User: The target is a STAS domain-containing protein from Streptomyces.

Target sequence: MSLSQPTPRDDANAHAEVVGGDDPSRLREPSETAVPSRLSVRREDGGRLPPRLVLHFAGDLDVDTAFALRENLTVLAAHATGGVLVLNLSGITFCDTAGLYTLLAIRQTLPVAGVDVSLTQASAVLRAAADRAGLTGQLAFRDVS

Starting minibinder sequence: EEELEEAVERVARLVLEAAARADDEEFERAAVFFYQFMRELHRDLLRLIERRRREERRRRRRR

Backbone model:
Amino acid sequence: MSLSQPTPRDDANAHAEVVGGDDPSRLREPSETAVPSRLSVRREDGGRLPPRLVLHFAGDLDVDTAFALRENLTVLAAHATGGVLVLNLSGITFCDTAGLYTLLAIRQTLPVAGVDVSLTQASAVLRAAADRAGLTGQLAFRDVS
Amino acid sequence: EEELEEAVERVARLVLEAAARADDEEFERAAVFFYQFMRELHRDLLRLIERRRREERRRRRRR
């Protein structure tokens, strides 16, 4: 309560930090300090025919992390051609307009290269951002991984 | 190829429609990012498509 938090600099979601701060296992200790990788991607192979690759995302999806994601994603997509690339978005805690355009571009262009894309388990933060931009139908989030 | 170019243009139209709902500053940053991002993605996907076509031709010929 002694901290005054002006929301314009920290985004409009400064109020949401209060709600998430009660659980000890969900402490966001590095909120003030910049961590080297603000978006983490964990690979999980599906072991199926056709190929199925699951990528678990956590953290911030913005202009900076989207460029890094593009490079990693296209390398990984080359291994999933003829199959499905599943993006699990449950760990996304921040997504701006650049992040939304990134997901849209992936969903619309990778199938042309032979990689089907499924966007699953979008976090509430991500779904709210997509709804505000009017992209919810185009992104077609799925609830099940 | 032409299918990829059509997909890239479709994304551009969807982005412009979404940008009509954004304020001016958010739109400008997103547009610069989107232009650069799409150029790089388009280039990478063209390379991927060409590589698969070459592999398919080699399989049919001798290998």

Advisor: The structures and binding effects here are all computed predictions, so experiments might show something different.

User: Binder R52, in helix 2, rests against target T81. What does R52M do to binding?

Advisor: Nothing, in the prediction, so the template, meaning the best design so far, stays. Methionine keeps the contact with target T81 and adds A113, which suggests that extra packing here counts for little.

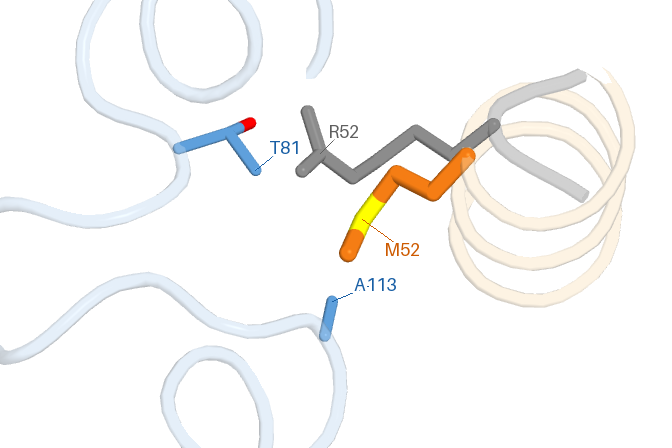
R52M near target T81 and A113, with the old side chain gray, the new one orange and target residues blue. Only one of the repeated predictions is pictured each time, with dashes for its possible hydrogen bonds; the text goes by what most predictions agree on, which may be fewer bonds.

User: Binder V15, in helix 1, packs against target Y101. Does V15E damage binding?

Advisor: It does; predicted binding suffers. The mutant has no reliable modelled placement, so its contacts are unknown. A charged carboxylate is probably a poor replacement for a nonpolar group against the tyrosine ring.

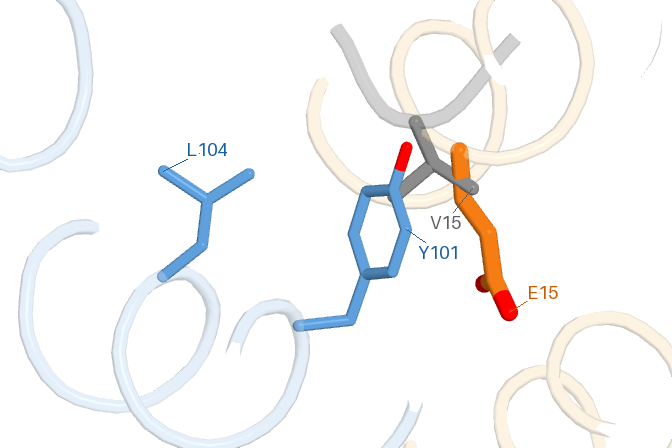
V15E with target Y101 and L104.

User: Binder F27, in helix 2, makes no consistent target contact. Is F27A a favourable change?

Advisor: Yes, it is predicted to be favourable, and this mutant becomes the template. The alanine only grazes target T97 and Y101, so contacts hardly explain the gain. Removing a bulky ring may let the helix settle more comfortably.

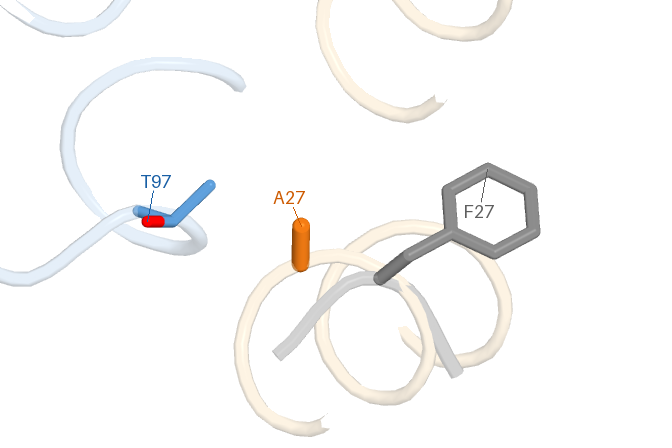
F27A with target T97.

User: Binder E40, in helix 2, lies against target R70 and forms a salt bridge with it. What is the consequence of E40D?

Advisor: Essentially none for predicted binding, and the template stays. The shorter aspartate still touches target R70 without the salt bridge, and binder E26 loses its hydrogen bond to target T97. This particular bridge seems dispensable.

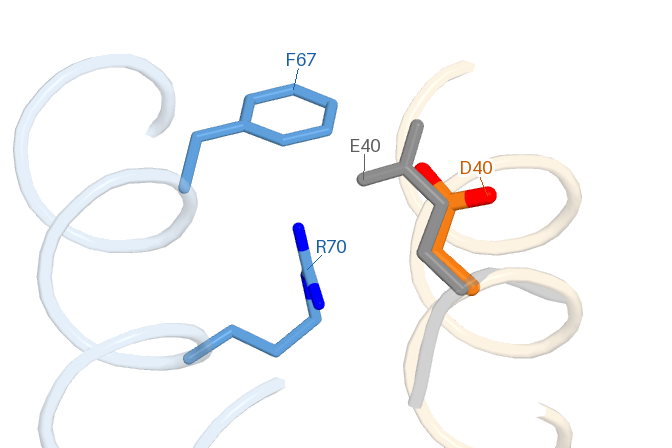
E40D with target F67 and R70.

User: Binder L41, in helix 2, contacts target R70 and A105. Assess whether L41I harms binding.

Advisor: It does; modelled binding weakens. Isoleucine keeps target R70 but loses A105. Binder Q36 also leaves target F67, while binder R10 gains a hydrogen bond to target Q108. Branching closer to the backbone may keep isoleucine from spanning the surface that leucine covers.

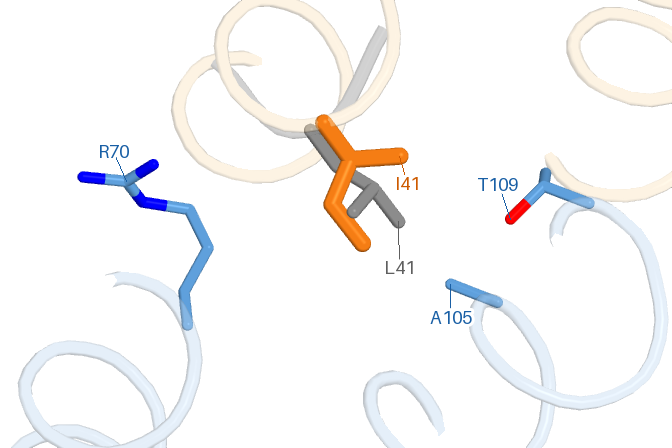
L41I with target R70, A105 and T109.

User: In binder helix 2, A31 grazes target Y101, F37 sits against target A66, R70 and T102, and E40 pairs with target R70. Is A31F/F37L/E40D favourable?

Advisor: No, the prediction is unfavourable. Binder F31 finds no stable contact, L37 keeps target R70 and T102 but loses A66, and D40 retains the salt bridge. Binder Q36 leaves target F67. Since E40D alone is neutral, the other two mutations are the likelier causes, though their effects cannot be separated.

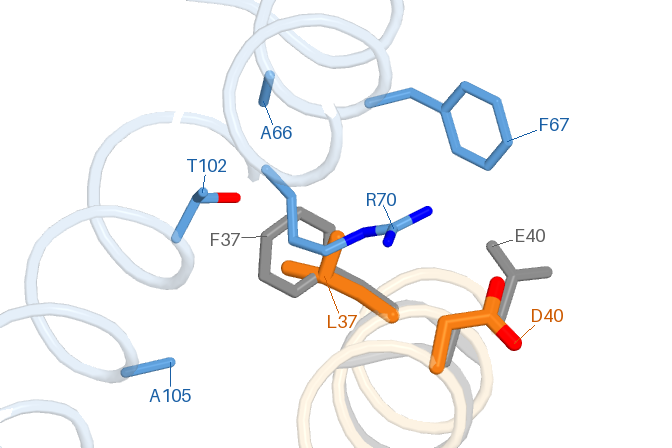
F37L and E40D with target A66, F67, R70, T102 and A105.

User: Binder F33, in helix 2, nestles among target V63, A66, F67 and A98. Sum up the effect of F33W.

Advisor: A predicted improvement, so F33W joins F27A in the template. Tryptophan touches the same four residues, and its larger ring plausibly covers this hydrophobic patch more fully. The gain comes even though binder Q36 loses target F67 and binder F37 loses target A66.

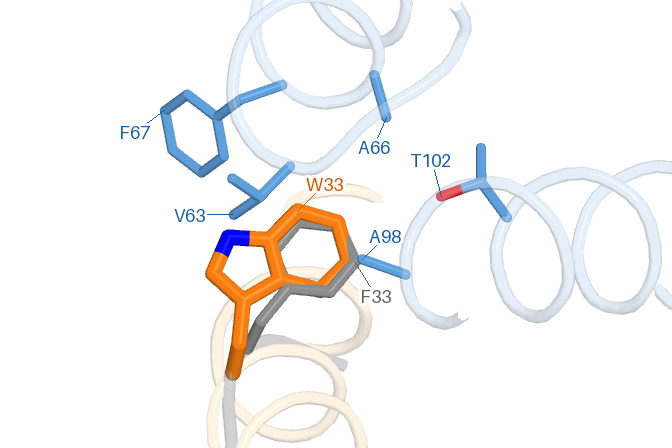
F33W with target V63, A66, F67, A98 and T102.

User: Binder D44, in helix 2, forms a salt bridge with target R70 and touches T74. Does D44G hurt binding?

Advisor: It does; computed binding declines. Glycine loses the bridge and only brushes target T74, while binder L41 slips off target R70. New contacts from binder L45 and L48 to target A113 and A77, respectively, do not compensate. Both the missing charge and glycine's tendency to loosen helices may contribute.

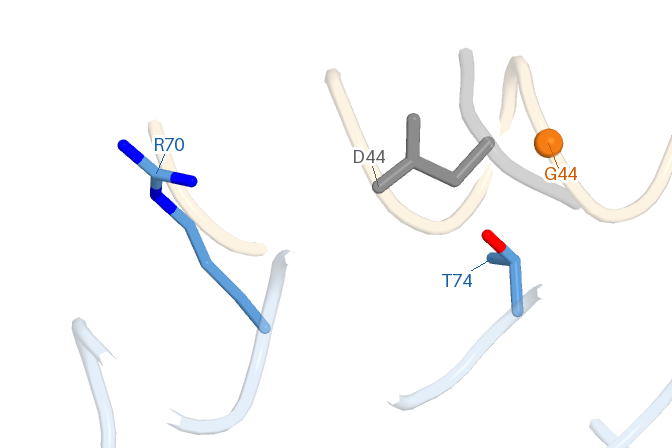
D44G with target R70 and T74.

User: Binder F37 now lies against target R70 and T102. Would F37T be a favourable change?

Advisor: No, it is predicted to be strongly unfavourable. Threonine reaches target R70 but not T102, and binder L45 loses target L110. A small, polar, beta-branched side chain probably leaves much of the ring's space empty.

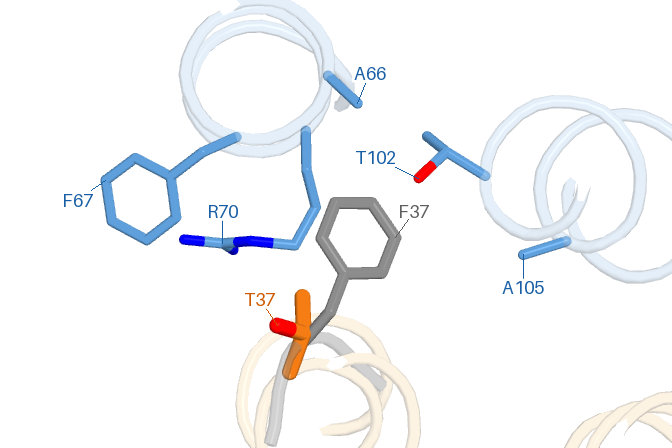
F37T with target A66, F67, R70, T102 and A105.

User: Binder A31 makes only glancing contact with target Y101. Briefly, what effect does A31M have?

Advisor: None of note in the prediction, so the template keeps alanine. Methionine also just skims target Y101, suggesting that its added length finds little to grip.

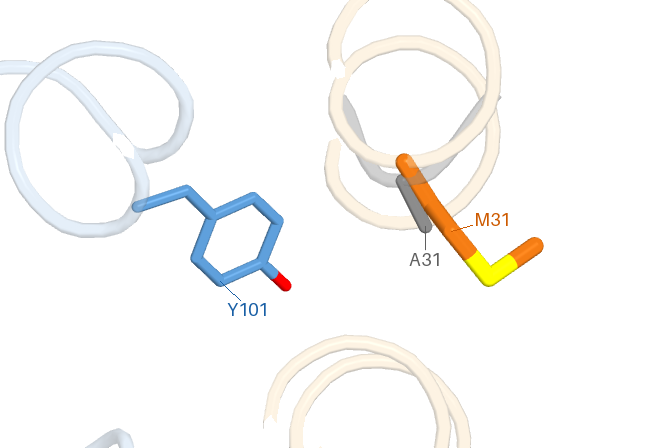
A31M with target Y101.

User: Returning to binder F37 and its contacts with target R70 and T102, does F37S damage binding?

Advisor: It does; predicted binding suffers greatly. Serine scarcely reaches target R70 and loses T102. Binder W33 and L45 lose target A66 and L110, respectively, although binder A18 gains target Y101. As with threonine, removing the large hydrophobic side chain appears to disturb packing along the helix.

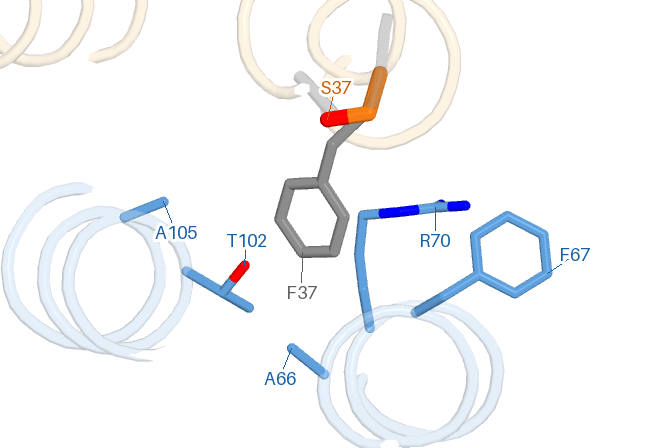
F37S with target A66, F67, R70, T102 and A105.

User: Binder E26, early in helix 2, hydrogen-bonds to target T97. Is E26S good for binding?

Advisor: No, it is computed to be unfavourable. Serine has no lasting contact with the target, probably because it is too short to reach the threonine.

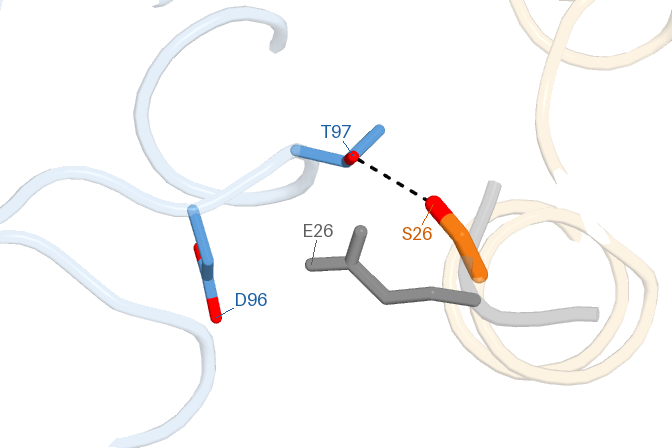
E26S with target D96 and T97.

User: Binder R52 still leans on target T81. What is the binding consequence of R52S?

Advisor: Practically none is predicted, and the template is unchanged. Serine hardly reaches target T81, so the arginine's charge and packing seem to contribute little.

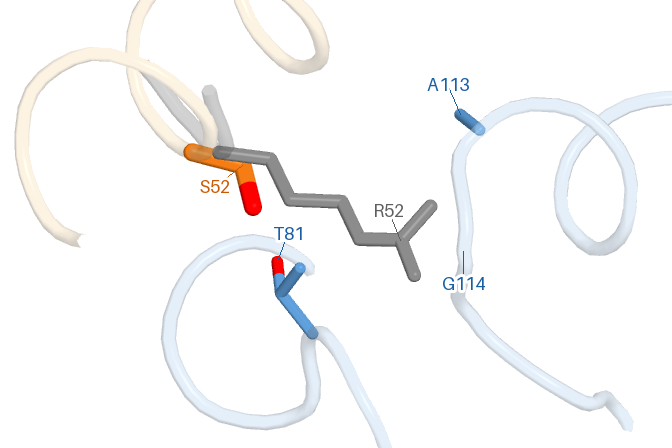
R52S with target T81, A113 and G114.

User: Assess whether E26R, which replaces the binder glutamate that hydrogen-bonds to target T97, harms binding.

Advisor: It does; expected binding falls. Arginine makes no persistent target contact, despite the acidic target D96 nearby. Length alone is apparently insufficient, and the position likely needs a hydrogen-bond acceptor with glutamate's reach.

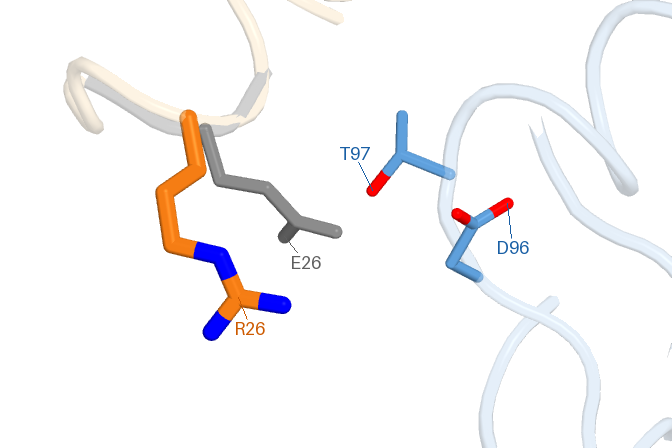
E26R with target D96 and T97.

User: Is R52P, at the binder position that touches target T81, a favourable change?

Advisor: No, it is modelled as unfavourable. Proline holds no steady contact with the target. Serine gives up most of that contact harmlessly, so the likelier problem is the backbone: proline lacks the amide hydrogen that a helix uses and can bend it.

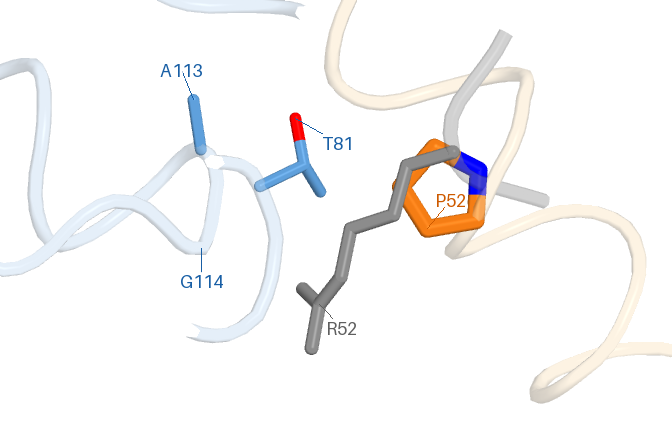
R52P with target T81, A113 and G114.

User: Binder W33 covers target V63, A66, F67 and A98. Describe the effect of W33N.

Advisor: Decline, according to the prediction. Asparagine only brushes target V63 and F67. Binder Q36 and F37 regain target F67 and A66, respectively, but a small polar amide presumably cannot replace a broad ring on this hydrophobic patch.

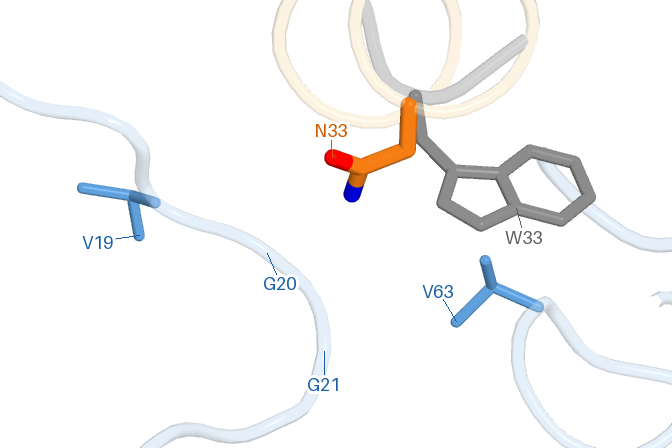
W33N, with the old binder laid onto the new pose and target V19, G20, G21 and V63 drawn.

User: Binder L14, in helix 1, packs against target L104 and Q138. Does L14F impair binding?

Advisor: It does; predicted binding worsens. Phenylalanine keeps both contacts and adds target L135, but binder A18 loses that same residue, and binder R21 loses its hydrogen bond to the backbone of target A133. The ring may crowd its neighbours away from the target.

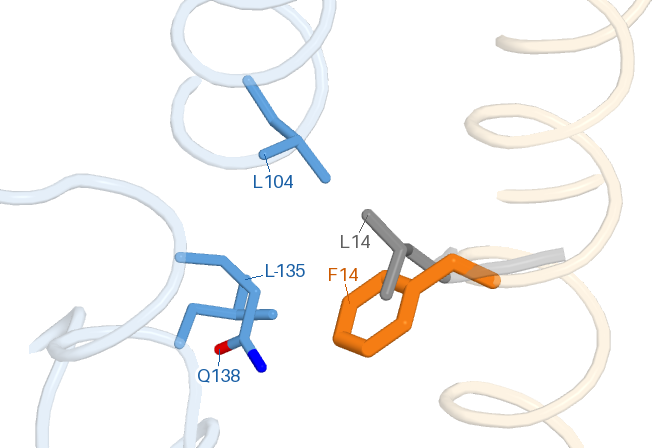
L14F with target L104, L135 and Q138.

User: Binder E3, in a loop at the N terminus, grazes target V112, while binder L14 contacts target L104 and Q138, and binder R52 contacts target T81. Is E3R/L14I/R52I favourable?

Advisor: Yes, it is predicted to be strongly favourable, and this mutant becomes the template. Each new side chain keeps its predecessor's contacts. Binder A7 takes over from binder L4 against target V112, and binder L45 gains target A113. A subtle reseating of the helices is possible, but the contacts do not explain so large a gain, and no single mutation can be credited.

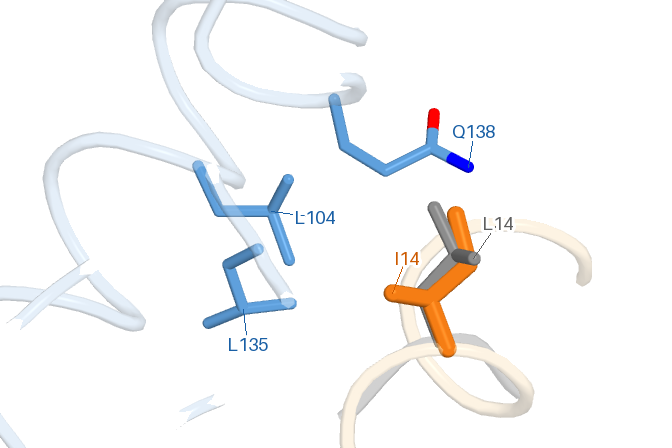
L14I with target L104, L135 and Q138.

User: Which design is best overall?

Advisor: The one carrying E3R/L14I/F27A/F33W/R52I, which is predicted to bind far better than the starting design.

Final sequence: EERLEEAVERVARIVLEAAARADDEEAERAAVWFYQFMRELHRDLLRLIERIRREERRRRRRR

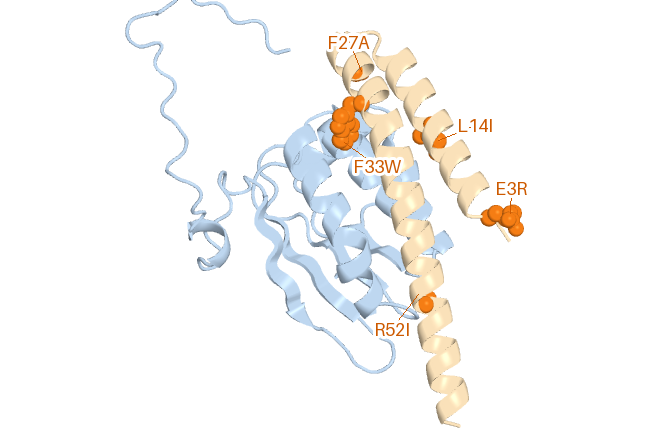
The whole final complex, with the target pale blue, the binder pale orange and the side chains that differ from the start as orange spheres.

User: What does this target want from a binder?

Advisor: The predictions favour two large aromatic anchors on helix 2: tryptophan at binder position 33, over target V63, A66 and A98, and phenylalanine at 37, against target A66, R70 and T102. Around them, they favour aliphatic side chains of matching shape: leucine at 41 against target R70 and A105, valine at 15 against target Y101, and leucine or isoleucine at 14 beside target L104 and Q138.

Two acidic binder residues also appear worth keeping: E26 for hydrogen bonding to target T97, and D44 for its salt bridge to target R70. Alanine is preferred to phenylalanine at binder position 27. There is more freedom at 31, which accepts methionine, at 40, which accepts aspartate, and at 52, which accepts methionine or serine. Binder R3, I14 and I52 are supported only as a set.

The changes predicted to weaken binding are small polar residues at binder positions 33 or 37, glutamate at 15, phenylalanine at 14, isoleucine at 41, serine or arginine at 26, and the helix-disrupting glycine at 44 or proline at 52.